The target was the cellobiose-specific IIA component of an Enterococcus PTS system: MENKLVEEDWIIGLILQGGSARSLAMQAIDQASIGQYQQSEALMSQAHEALSIAHDYHSLLTHETIEEAVLPTPLLLMHGQDHLMSAITTIDMADRMILLYRRLDKGGI

The starting design was an 80-residue, three-helix minibinder: MSSFASRLERLADAGGPDAADQRREYIEELIEEIGEALDSIRFDRGEEEEVAPENTEAIATLERLDRKLQRLRRALERRL

Here is the predicted structure of the unmutated complex.
Amino acid sequence: MENKLVEEDWIIGLILQGGSARSLAMQAIDQASIGQYQQSEALMSQAHEALSIAHDYHSLLTHETIEEAVLPTPLLLMHGQDHLMSAITTIDMADRMILLYRRLDKGGI
Amino acid sequence: MSSFASRLERLADAGGPDAADQRREYIEELIEEIGEALDSIRFDRGEEEEVAPENTEAIATLERLDRKLQRLRRALERRL
């Protein structure tokens, strides 16, 4: 009973922080597209922070599963992992796109 | 992680009588790397749609990335 409530909080935190990381990374791309690279870097820093928090929630879920034999439902754990991976993918691609925008502005490309 | 960025910076320092050819090769390399990124995003989107189609936010994000990369690739192609 208590463990189920804590697990639900960790899954919610993972989903919220993963979504925040995605949103911040997409905003960072948009800032780079209009040449606001200082703001883009600040948004990416916030995206990485949100991702770190999401990763911490995911680690709590996986650690509890292994040690306590109290498992989240498989669908909830898969859903959380999917949100984490989506955030990682988005941040990685955002980094690549921001570099491309810098080249377009500075190299006359 | 920053291999792409390092290539961009090294090519930006290039100069001399072959600069136009080096610029063309650089743009072609960027276009190829965007194509690889698009392939990766489209693979991830296909997997997401199969495994977790209800995660509509993740799918929409991949679609937005795809459109942004396509727009950037076309901008580079115009500079060839």

The site centred on a hydrophobic strip of target residues, M26, I29, M93, M97, L100 and L104, bordered by the charged R22, D30, D82 and R103. Binder helices 2 and 3 made most of the contacts. All structures and outcomes here were computed, and experiments might show something different.

Trial 1 made E48→R and R79→W, and the binder was predicted to bind about as strongly as its parent, the best design so far. R48 turned a like-charge pairing with target D82 into a salt bridge, while W79 gave up contacts with target L104 and I109 in a shifted pose. The effects may have cancelled, and neither substitution was kept.

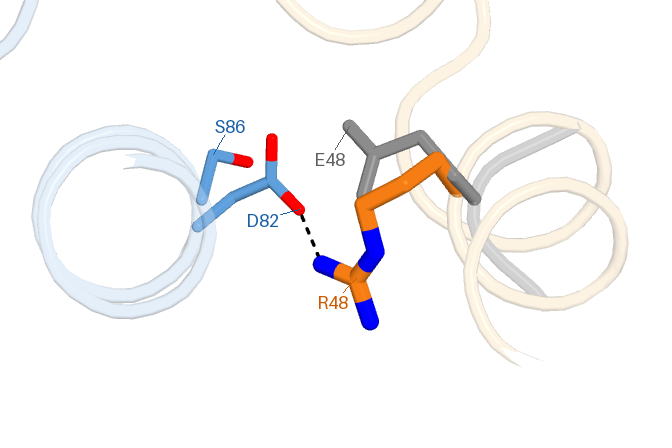
E48→R near target D82 and S86, with the old side chain gray, the new one orange and target residues blue. Each close-up shows one of several predicted models, with close polar atoms joined by dashes; only those that persist from model to model count as bonds in the text.

In trial 2, with F4→V, I41→L, L65→A and L76→M, the modelled hold was weaker, and no reliable pose emerged. Binder L65 had rested against target M26, T90 and M93, so alanine may have left a cavity, although the other three substitutions also altered hydrophobic contacts.

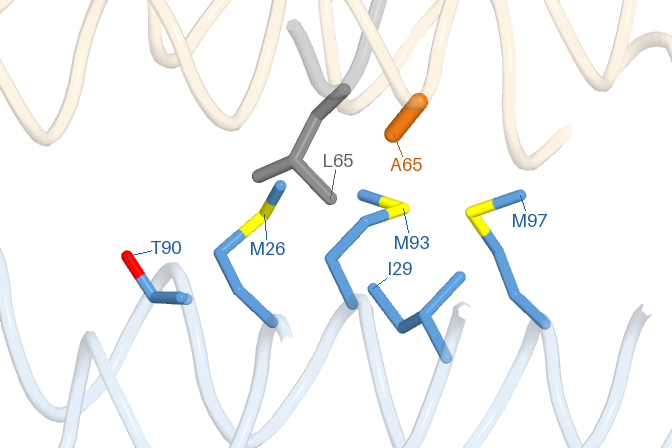
L65→A among target M26, T90 and M93.

For trial 3, L8→A, L30→V, E48→Q and E57→R, the prediction was a decrease in binding, with the binder's placement uncertain. Two leucines that had met target R103 and L100 were shortened, and the salt-bridge partner of target R22 became positive. Either lost packing or repulsion could have contributed.

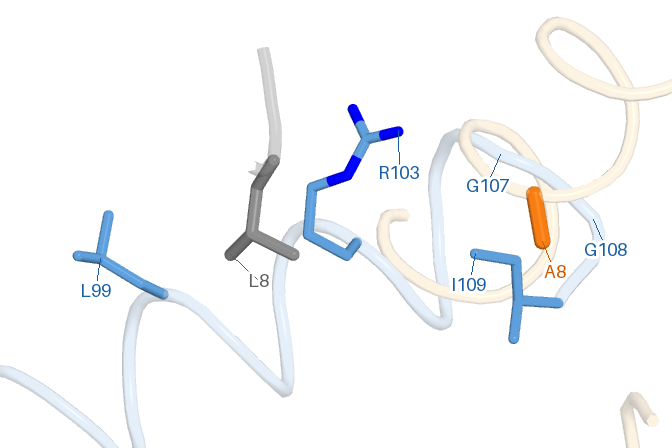
L8→A, overlaid on the parent's pose, near target L99 and R103.

Per the model, trial 4's A52→V and A58→S probably left affinity about the same. V52 packed against target D82 from a loop, and S58 hydrogen-bonded to target S86 from helix 3. The pose shifted, however, and helix 1 exchanged contacts. The parent stayed.

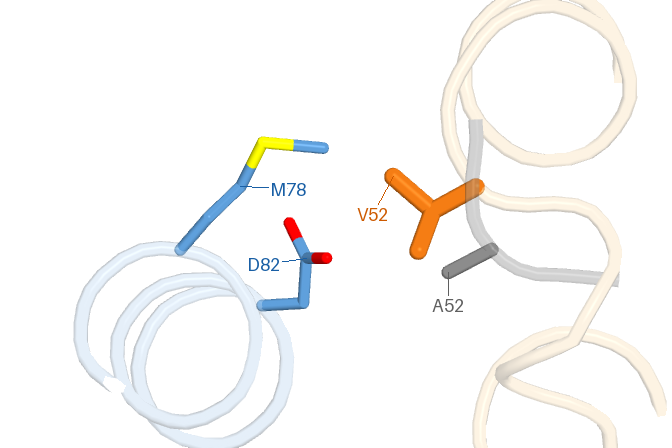
A52→V near target M78 and D82.

Trial 5 introduced F4→M, A5→R, Y26→F and N55→H, and binding was expected to be about as strong. Loop residue H55 kept a hydrogen bond to target D82 and added one to H79. In the shifted pose, binder F26 moved to target R96 and L100, while positions 4 and 5 lost contact. None was carried forward.

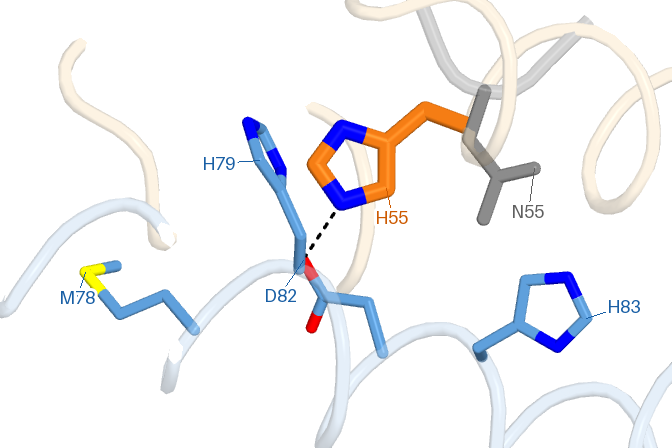
N55→H near target H79, D82 and H83.

In trial 6, with A37→E, E57→Y, T61→Q and K68→F, the predicted hold weakened. Without a dependable pose, the cause was uncertain, but the variant removed the salt-bridge partners of target R22 and D30 and put a charge where binder A37 had met target M93.

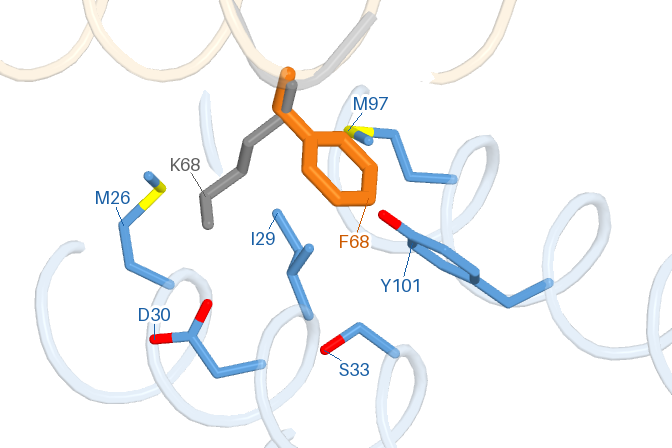
K68→F, overlaid on the parent's pose, near target M26, I29 and D30.

For trial 7, L30→E alone, the computed change in binding was a decrease, and the pose was unresolved. This helix 2 leucine had packed against target L100, a nonpolar neighbour that probably could not compensate a carboxylate for losing its water.

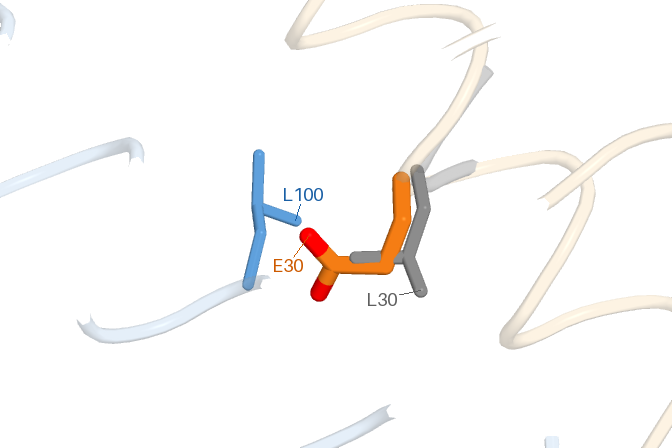
L30→E, overlaid on the parent's pose, beside target L100.

According to the model, trial 8's E9→D and R64→A probably raised affinity, and both were kept. Binder position 9 made no steady contact either way. On helix 3, A64 gave up a salt bridge to target D30 and only grazed M26. The contacts did not explain the gain, but that bridge was evidently dispensable.

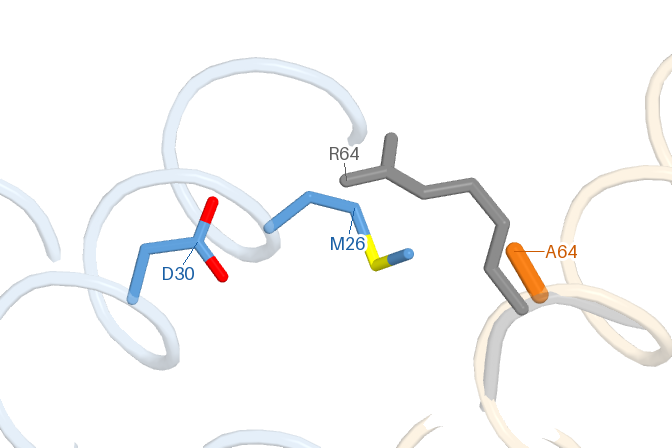
R64→A near target M26 and D30.

Trial 9 applied L65→V to the new parent, and the binder was predicted to bind less strongly, with no trustworthy pose. The leucine had spanned target M26 and M93. Valine, shorter and β-branched, probably reached them less well and may have suited the helix poorly.

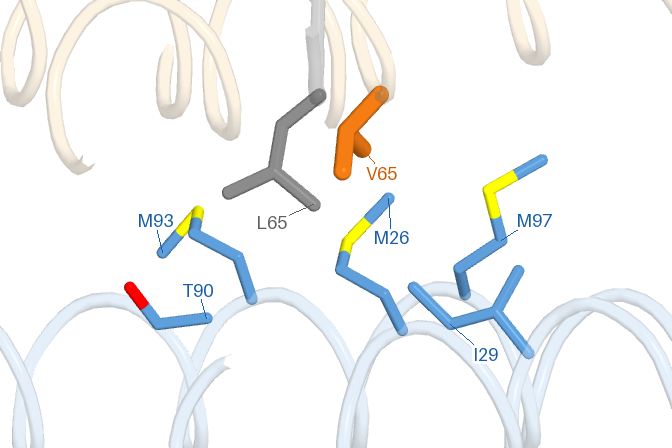
L65→V among target M26, M93 and M97.

In trial 10's T61→E variant, the modelled hold was weaker and the placement unclear. Binder T61 had fitted against target R22 and T90. Glutamate might seem a natural partner for arginine, but this spot may have lacked room for a longer, charged side chain.

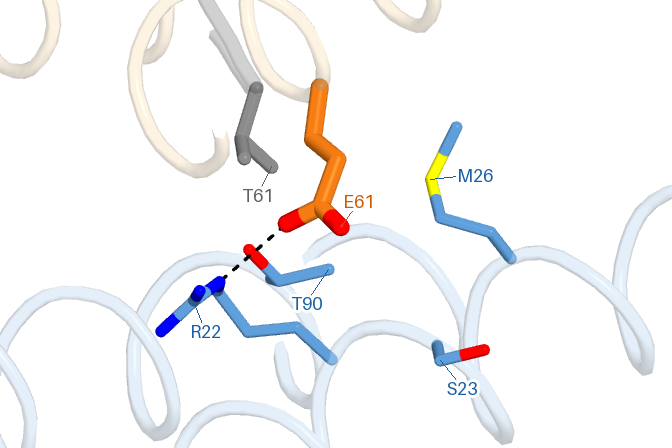
T61→E near target R22, M26 and T90.

For trial 11, M1→S, D44→S, T61→W and L65→F, predicted binding fell, and no firm pose was found. Binder M1 and D44 had made little or no contact, so crowding by two aromatic rings around target R22, M26, T90 and M93 seemed the likelier cause.

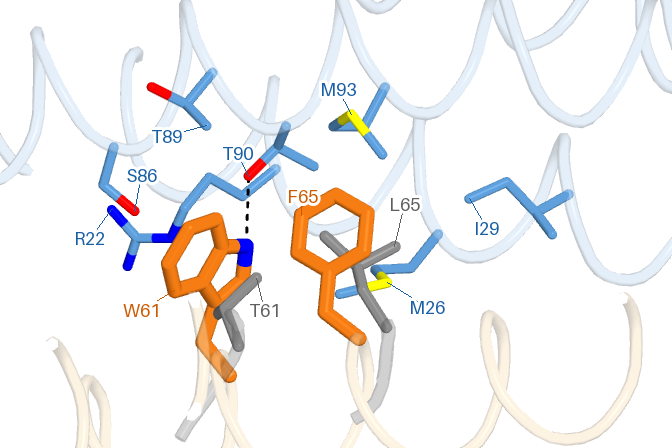
L65→F and T61→W near target R22, M26, T90 and M93.

Per the model, trial 12's F4→L, D13→A, G15→P and R23→H probably boosted affinity, and all four entered the parent. L4 only brushed target Y101 and L104, and the others made no steady contact. Binder T61 regained target M26, while binder K68 lost target I29. These small changes explained little, though a stiffer loop may have helped.

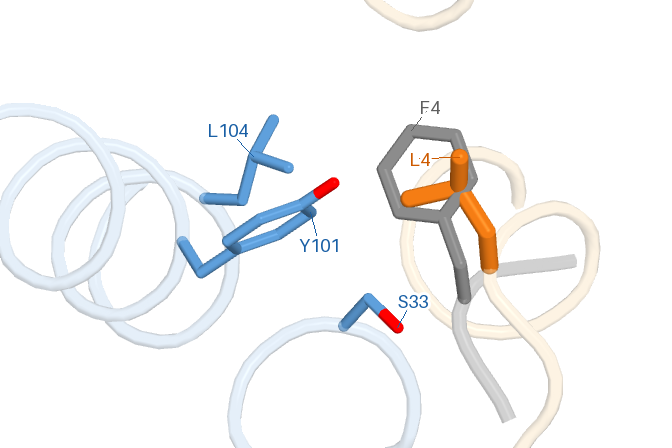
F4→L near target S33, Y101 and L104.

Trial 13 made S40→Q and K68→F, and the binder was expected to bind far less strongly, with no reliable pose. S40 had only skimmed target R96, whereas K68 had laid its carbon chain against target M26 and M97 and paired its charge with D30. Phenylalanine could not do both jobs, making it the likelier culprit.

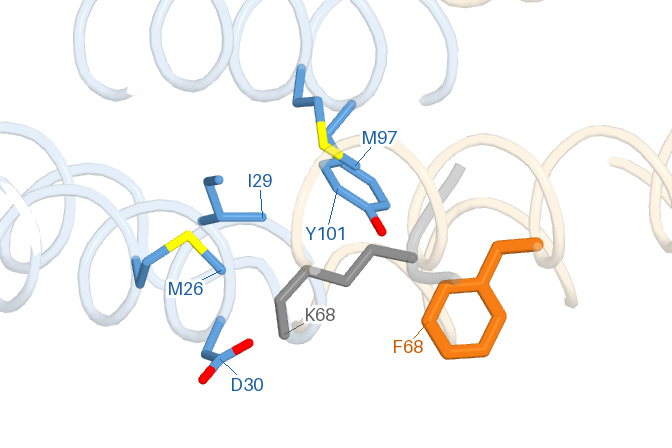
K68→F, overlaid on the parent's pose, near target M26, D30 and M97.

In trial 14's L76→I variant, the computed hold was weaker. The leucine had grazed target L104, and isoleucine packed against target I109 instead. As the pose shifted, binder A37 and I41 left target M93 and binder E33 lost its salt bridge to target R103, apparently outweighing the new contacts.

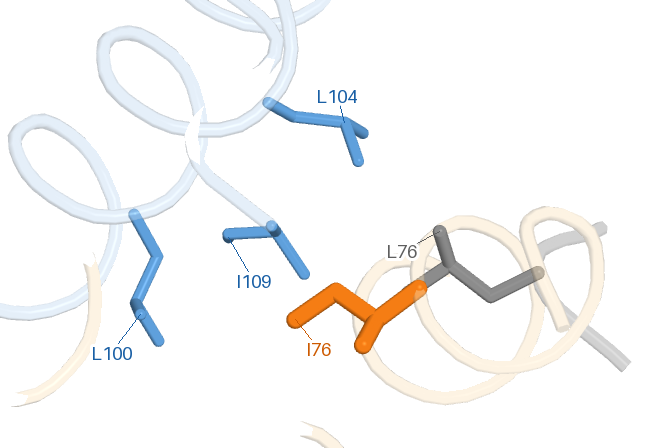
L76→I near target L100, L104 and I109.

For trial 15, A37→F and L72→S, the prediction was a large decrease in binding. Position 37 moved from target M93 to M85, S86 and T89 in an altered pose, and S72 scarcely reached target Y101, where leucine had packed. Added bulk on helix 2 and lost bulk on helix 3 may together have unseated the binder.

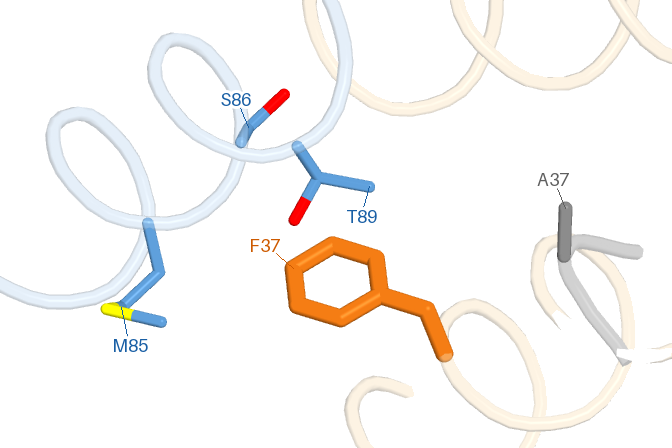
A37→F near target M85, S86 and T89, with the parent overlaid on the variant's pose.

The model indicated that trial 16's L30→E and L69→K probably lowered affinity sharply, and it gave no dependable pose. The leucines had packed against target R103 and M97, respectively. Burying two charges was plausibly costly, even with an arginine near the glutamate.

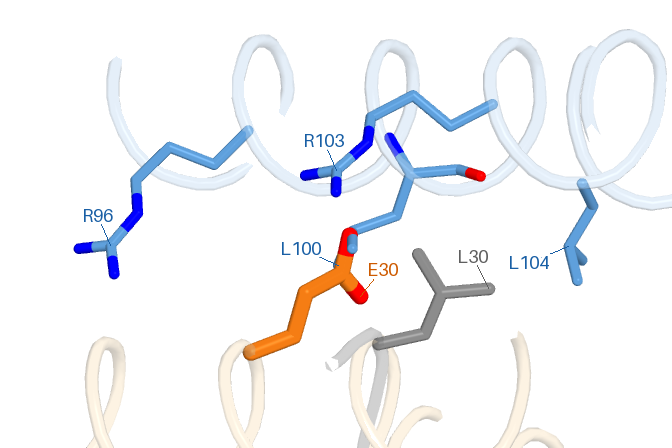
L30→E, overlaid on the parent's pose, near target L100 and R103.

Trial 17 combined Y26→M, E48→A, A52→V and L65→I, and predicted binding was far weaker. A48 removed a like charge near target D82, V52 packed there, and I65 kept target M26 and M93 while adding T90. However, binder position 26 lost its hydrogen bond to the target R103 backbone, and binder N55 lost its bond to target D82. Those losses may have mattered, but no substitution was isolated.

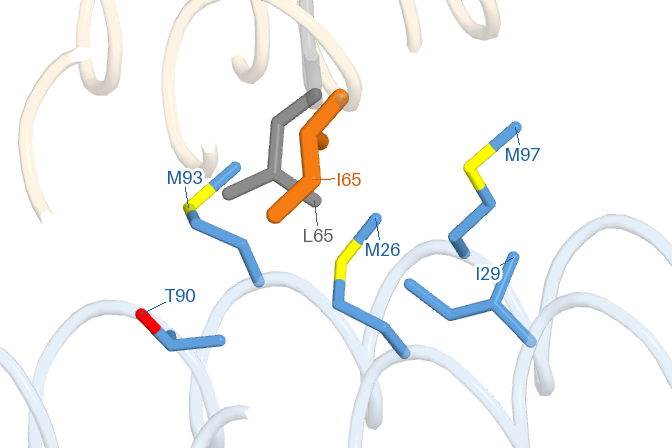
L65→I among target M26, T90 and M93.

Per the model, trial 18's G16→P probably increased affinity, and it was kept. This loop position made no steady target contact before or after, so proline may have acted by restraining the backbone beside binder P15. In the shifted pose, binder E57 gained target D82 and H83 and binder I27 gained target I109, while binder A37 and I41 left target M93.

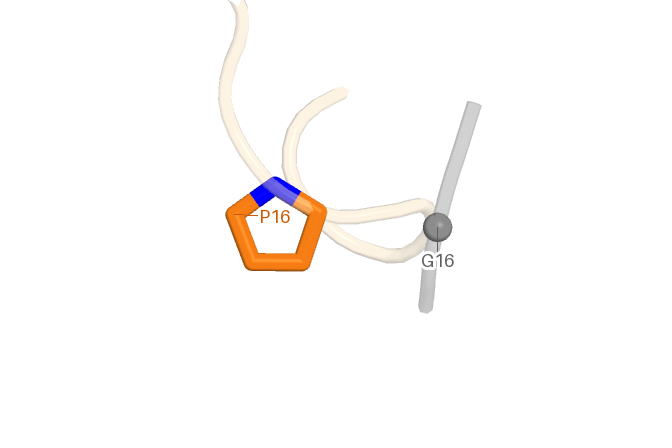
G16→P, with no target residue close enough to draw.

That variant was the best overall, predicted to bind far better than the start. It carried F4→L, E9→D, D13→A, G15→P, G16→P, R23→H and R64→A: MSSLASRLDRLAAAPPPDAADQHREYIEELIEEIGEALDSIRFDRGEEEEVAPENTEAIATLEALDRKLQRLRRALERRL

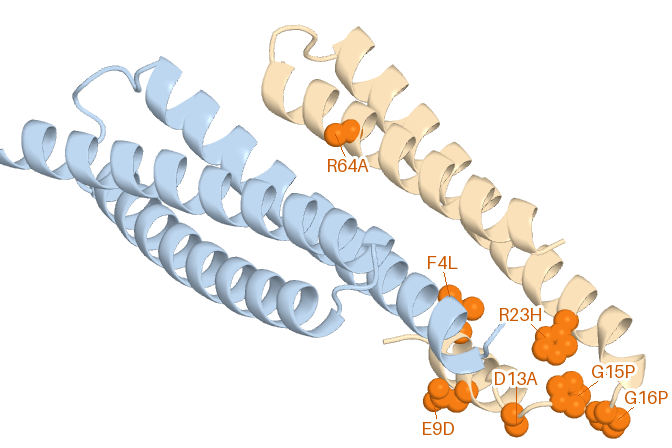
The final complex, with the target pale blue, the binder pale orange and side chains changed from the start as orange spheres.

The predictions favored an interface carried by binder helix 3, with leucines at 65, 69, 72 and 76 along target M26, M93, M97, L100, Y101 and L104. Binder L30 covered target L100, and binder H23, Y26 and I27 gathered around target I109. Polar residues flanked this strip: binder N55 met target D82, the acidic E57 and compact T61 met target R22 and S86, and binder K68 paired with target D30.

The predictions disfavored glutamate at binder positions 30 or 61 and β-branched replacements at 65 or 76. Variants that removed binder E57 or K68, put a charge at 69 or shrank 72 also fared worse, though always alongside other substitutions. The favored variants left that core intact, combining a small side chain at 64 with changes at or beyond the edge of the interface, including prolines in the loop after helix 1.